# Side-chain choices in a minibinder against a bacterial tRNA-binding domain-containing protein

Target sequence: MIKPQISYEDFDKVDIRVGKIVKVEDFPQARNPSYKLWIDFGSEIGTKTSSAQIVKNQAREELLNREVACVINFEPKQIGPFRSEVLVLGPNDGSTDPSNWIVLTPLKKAALGSPVR

Starting binder sequence: GANDWGNYTEEDIALDMAHYFFYEMKEAGLAKFTDEEFEENLEKARAYLKKEGYSDAFIERTLELVRELRAQ

This is the structural model for those sequences.
Amino acid sequence: MIKPQISYEDFDKVDIRVGKIVKVEDFPQARNPSYKLWIDFGSEIGTKTSSAQIVKNQAREELLNREVACVINFEPKQIGPFRSEVLVLGPNDGSTDPSNWIVLTPLKKAALGSPVR
Amino acid sequence: GANDWGNYTEEDIALDMAHYFFYEMKEAGLAKFTDEEFEENLEKARAYLKKEGYSDAFIERTLELVRELRAQ
Repeated sequence: MIKPQISYEDFDKVDIRVGKIVKVEDFPQARNPSYKLWIDFGSEIGTKTSSAQIVKNQAREELLNREVACVINFEPKQIGPFRSEVLVLGPNDGSTDPSNWIVLTPLKKAALGSPVR
Repeated sequence: GANDWGNYTEEDIALDMAHYFFYEMKEAGLAKFTDEEFEENLEKARAYLKKEGYSDAFIERTLELVRELRAQ
């Protein structure tokens, strides 16, 4: 089922930006397998953190320095001792693995902090 | 994707925290813990949570969840 129709104003409330992953750590303590990510959104926004369930399909080394699309305007979530500040966007791979999410990346290099509209 | 941001409650925070401590105990040899050793580790978790400023109600709920995980 397609979600109900929304206005452009509804969509515009979601602040989606491109950032670059500058650090990746394993997060074996998380309820679902996750990586801890540090993501640079440029000098105005700065570096933000995320706990992302993306370990099934993506190795740490291929994520490092990769640009990703994130929602940056949710209230942060506390995941154990780790504060997760942004949501890394992406589809799942169609499996039942809870950590099967796949990051979205711009086809070409984008400026850090660029809005996705 | 990331965690479920739409339904993330204080109970979810406690559950995530409990899984964190449970994993740490598993790495430390939880299968070999006596009941006394398990309780000693729960007291370490309590001390950490107090130091971090969590309420007593949250702490007790978190520790209860760790006990539930052990019992499974």

All structures and outcomes described here were computed predictions, and none was measured in an experiment.

## The N-terminal loop and helix 1

The first step, A2→N in the binder's N-terminal loop, ranked better than the starting design. A2 had grazed target S51, Q53, L87 and V88, whereas N2 brushed Q53 and K77. An amide may have suited these polar neighbours, although such light contacts did not establish a cause. This variant became the parent sequence, the running best on which the next mutation was made and judged.

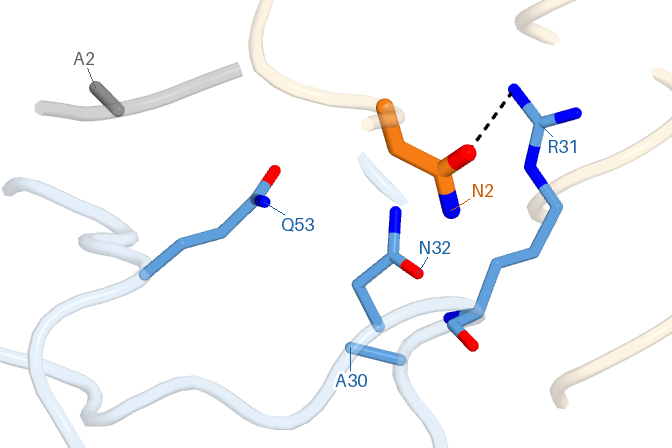
A2→N near target A30, R31, N32 and Q53, with the old binder laid onto the new pose, the old side chain gray, the new one orange and target residues blue. Dashes in these pictures mark polar contacts in a single prediction; the discussion ignores those that don't recur across predictions.

The next mutation, I13→N in helix 1, scored below the parent sequence and was dropped. Both side chains only skimmed target Q78. Elsewhere, binder Y20 gained contact with target G80, but binder Y8 lost its hydrogen bond to the Q78 backbone. The cost may therefore have been indirect, perhaps because asparagine supports a helix poorly.

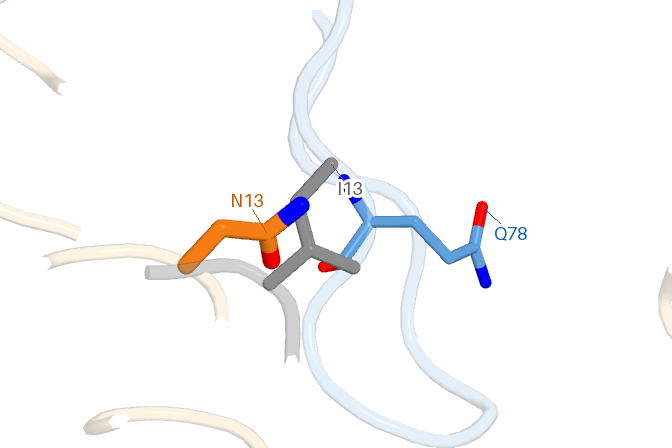
I13→N beside target Q78.

H19→E, further along helix 1, ranked far worse, so H19 stayed. The histidine had rested against target R31, but the glutamate variant could not be placed reliably on the target. An acid near an arginine might seem attractive, yet a salt bridge needs suitable geometry, and glutamate presumably could not replace the flat surface of the ring.

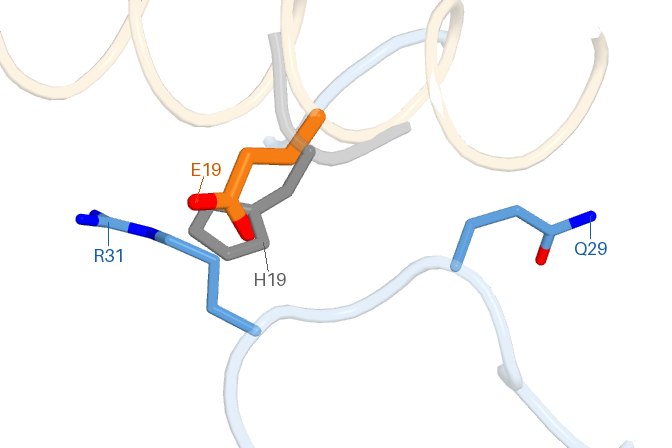
H19→E with target Q29 and R31.

Back in the loop, W5→K was predicted to impair binding and was set aside. The large indole had lain against target F74, P76, K77, S84, V86 and L87, a mostly nonpolar patch. Lysine gave up that packing and, in the altered pose, brought its positive charge toward target R31. Both the uncovered patch and charge repulsion could have contributed.

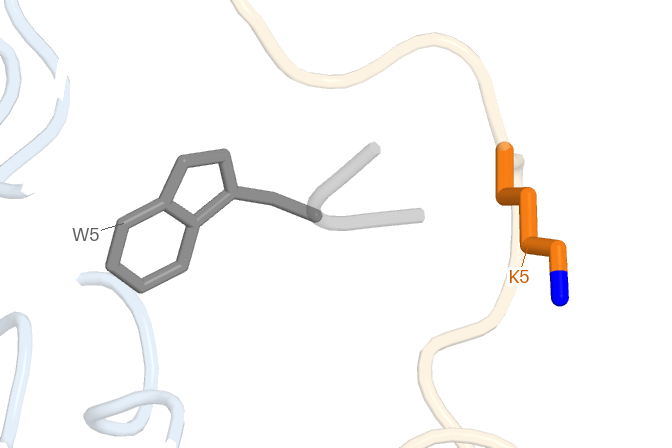
W5→K, with the old binder laid onto the new pose.

D16→S in helix 1 scored far below the parent sequence and was discarded. D16 had packed against target R31 and I79 while forming a salt bridge with R31. With serine, no dependable arrangement of the complex emerged. A short, neutral side chain cannot pair with the arginine's charge, which suggested that this pairing helped to anchor the helix.

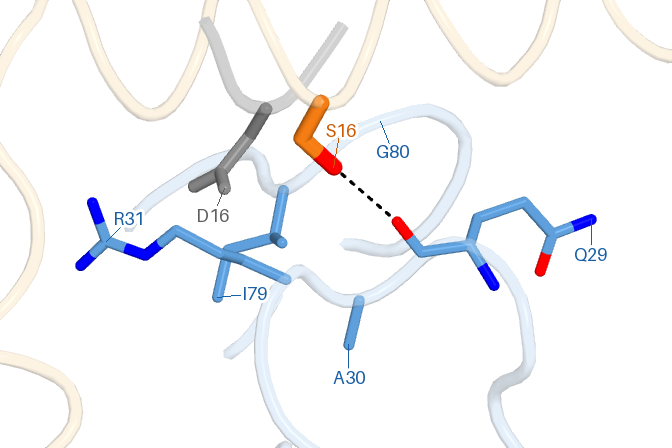
D16→S among target Q29, A30, R31, I79 and G80.

Y23→L was predicted to destabilize the complex severely, and Y23 was retained. From its place late in helix 1, the tyrosine had covered target P28 and Q29, whereas the leucine variant had no well-defined binding position. Aromatic rings often stack well on proline, and a branched aliphatic group was probably a poor substitute in shape.

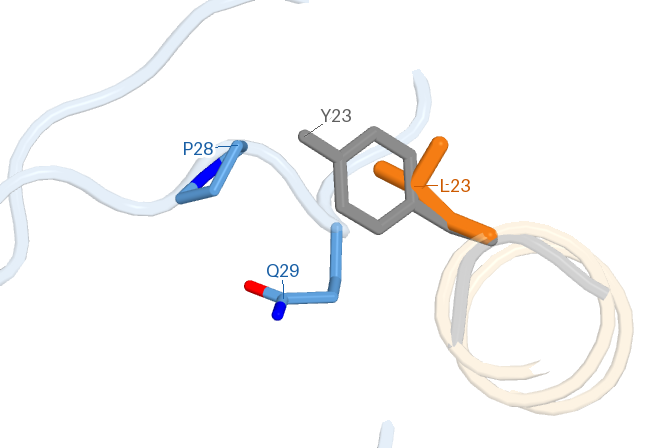
Y23→L beside target P28 and Q29.

M17→W, in the middle of helix 1, was predicted to improve binding and joined N2 in the parent sequence. Methionine had contacted target G80, while tryptophan reached both G80 and P81. Glycine leaves its backbone exposed and proline offers a nonpolar ring, so this target loop plausibly suited a broad, flat side chain.

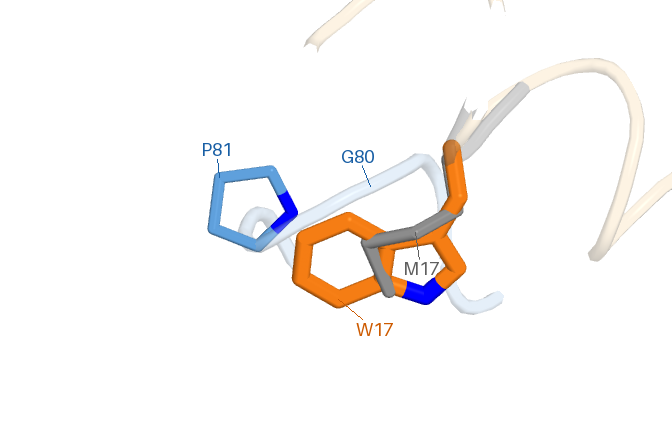
M17→W with target G80 and P81.

The following step, H19→Y, scored level with the new parent sequence and was not adopted. Tyrosine lay against target R31 as histidine had. Set beside the glutamate result, this suggested that the position needed a ring against the arginine, with no evident benefit from a larger one.

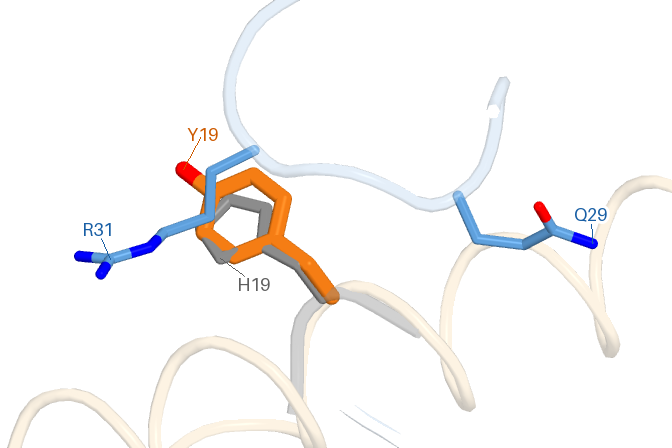
H19→Y near target Q29 and R31.

## The scaffold and the rim of the interface

F33→W, in a binder loop beyond helix 1, ranked better and was carried forward with N2 and W17. Neither phenylalanine nor tryptophan made a persistent contact with the target, so the interface did not explain the gain. The larger ring may have steadied the binder's own fold, but that remained conjecture.

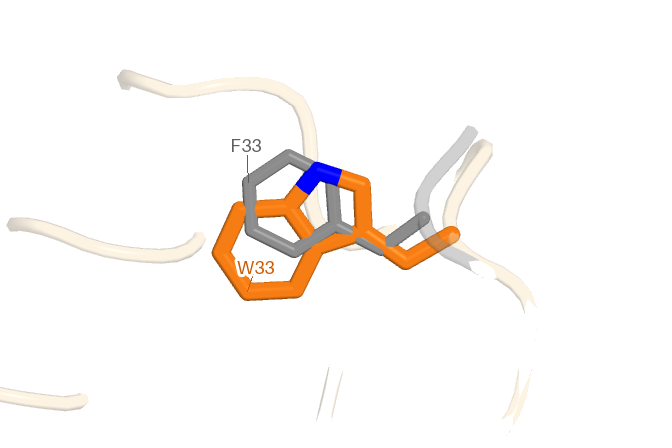
F33→W in the binder, with no target residue near enough to be drawn.

In helix 2, Y48→R left predicted binding essentially unchanged, and the parent sequence kept Y48. Each side chain made only glancing contact with target P81. Tolerance of so different a residue was consistent with a rim position that contributed little to the interface.

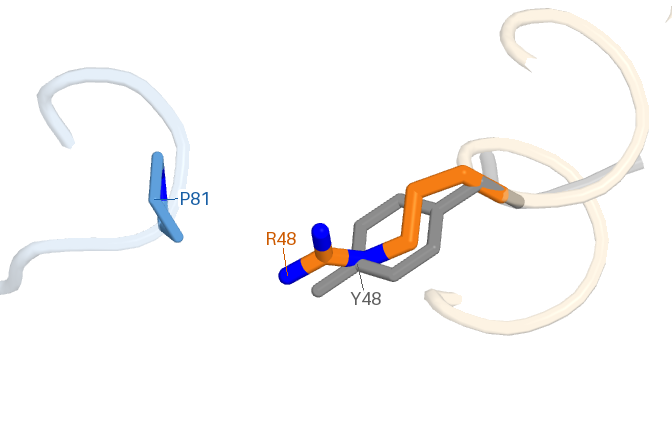
Y48→R beside target P81.

## Contacts around target R31 and K77 to P81

D16→H in helix 1 ranked far worse than the parent sequence and was rejected. Histidine preserved the contact with target I79 but lost both the packing and the salt bridge with R31. Since a small replacement and a bulky one had each fared very badly, the missing negative charge was the likeliest common cause.

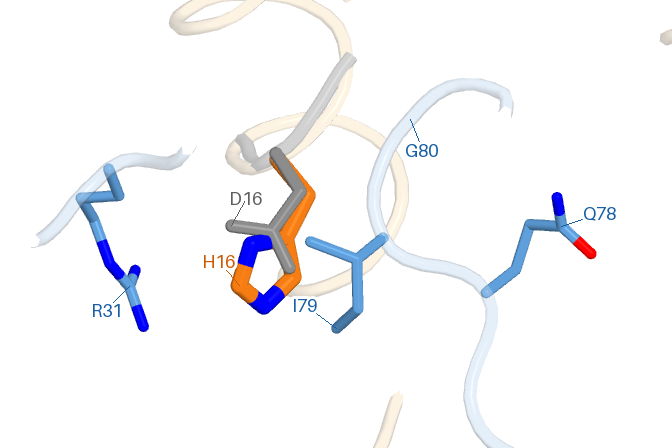
D16→H among target R31, Q78, I79 and G80.

H19→R was predicted to impair binding, and histidine again remained. The new arginine still packed against target R31, so the loss was not simply a missing contact. Placing two positive charges together may have carried a penalty. Across the variants at this position, the largely neutral rings of histidine and tyrosine did better than side chains of either charge.

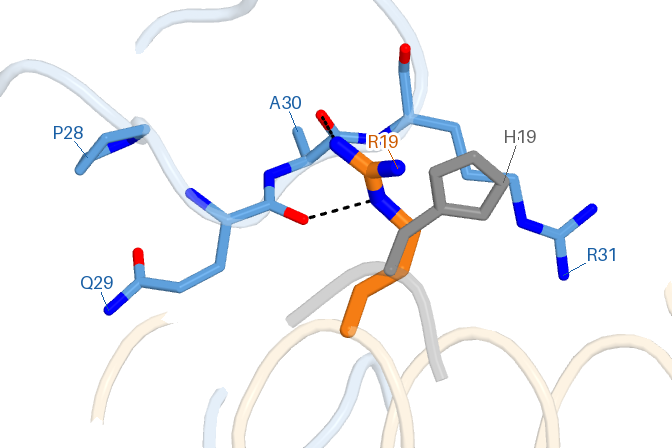
H19→R with target P28, Q29, A30 and R31.

W17→M, which restored the starting residue, scored far below the parent sequence, so W17 stayed. Methionine held on to target G80 but gave up P81, supporting the inference that covering both mattered. This loss was larger than the earlier gain from the opposite mutation. The binder now also carried W33, but the contacts did not account for the difference.

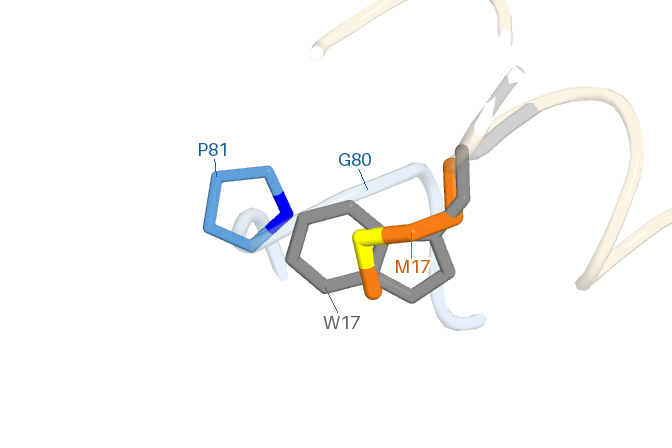
W17→M beside target G80 and P81.

In the N-terminal loop, Y8→K was predicted to destabilize the complex and was not kept. Tyrosine had lain along target K77 and Q78 and formed a hydrogen bond to the Q78 backbone. Lysine retained only the contact with K77, a residue of like charge. The same hydrogen bond had vanished with I13→N, so both results hinted that it helped to hold the binder against this target strand.

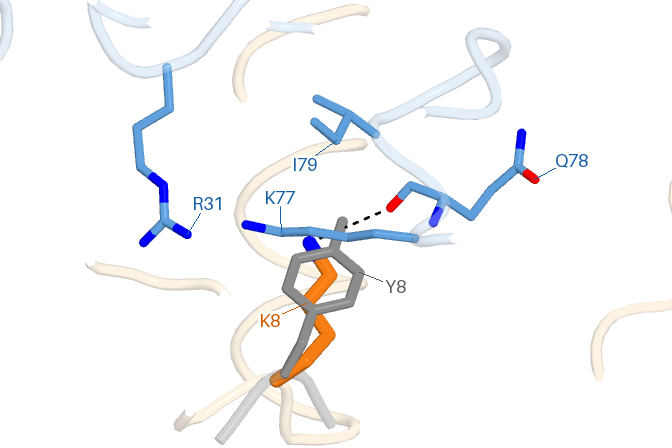
Y8→K with target R31, K77, Q78 and I79.

D12→S, early in helix 1, ranked about the same as the parent sequence, which was left as it stood. The salt bridge with target R31 gave way to a faint contact, and binder Y8 no longer packed against target Q78. This salt bridge thus appeared dispensable, in sharp contrast to the one that D16 made with the same arginine.

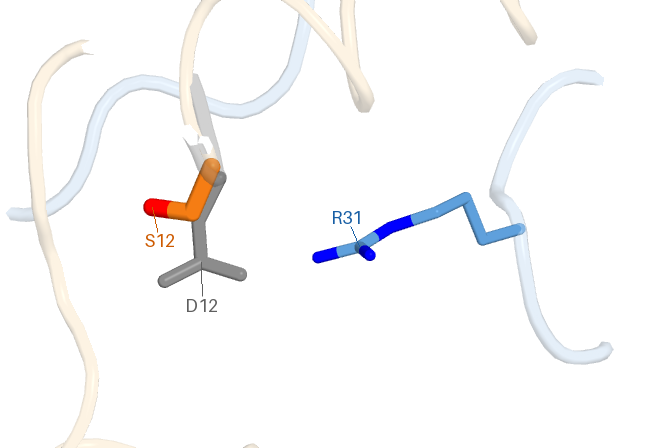
D12→S beside target R31.

D12→E also made no appreciable difference to predicted binding, and D12 remained. Glutamate preserved the salt bridge with target R31 despite its extra length, while binder W5 lost contact with target S84. Together, the two mutations suggested that neither charge nor exact reach was critical at position 12.

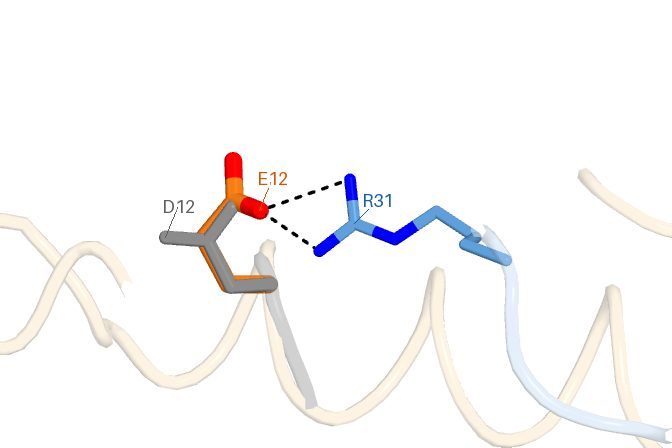
D12→E beside target R31.

## The interface as a whole

The best design of the series carried A2→N/M17→W/F33→W. It ranked far better than the starting design, and its interface was predicted with confidence.

Final binder sequence: GNNDWGNYTEEDIALDWAHYFFYEMKEAGLAKWTDEEFEENLEKARAYLKKEGYSDAFIERTLELVRELRAQ

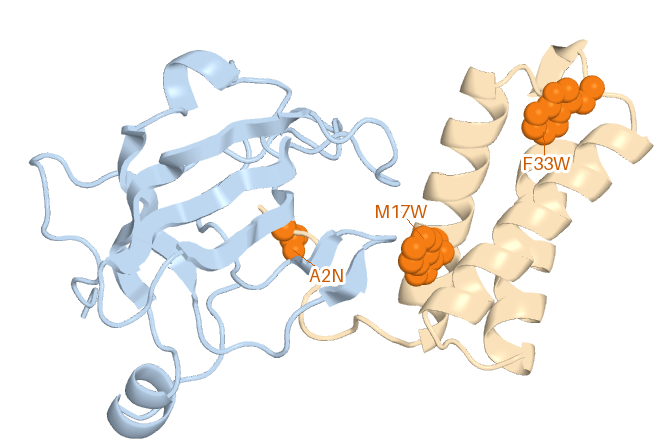
The whole final complex, with the target pale blue, the binder pale orange and the side chains that differ from the start shown as orange spheres.

The predictions favored a binder that met target R31 with an acid and a ring: aspartate at position 16, and histidine or tyrosine at 19. Around this centre they favored aromatic side chains. Binder W17 covered target G80 and P81, Y23 lay on target P28 and Q29, W5 occupied the nonpolar patch around target F74 and V86, and Y8 bonded to the backbone of target Q78. Binder L15 also contacted target R31, Y20 contacted Q29 and P81, and E24 formed a hydrogen bond to Q29, but these positions were never varied.

Asparagine was preferred at binder position 2, where it rested against target W101 in the final model, and tryptophan was preferred at 33 without any lasting target contact. Positions 12 and 48 tolerated the replacements tried. The changes to avoid, according to the predictions, were removing the acid at 16, putting a charged residue at 19, placing asparagine at 13, and trading the rings at 5, 8, 17 or 23 for nonaromatic side chains.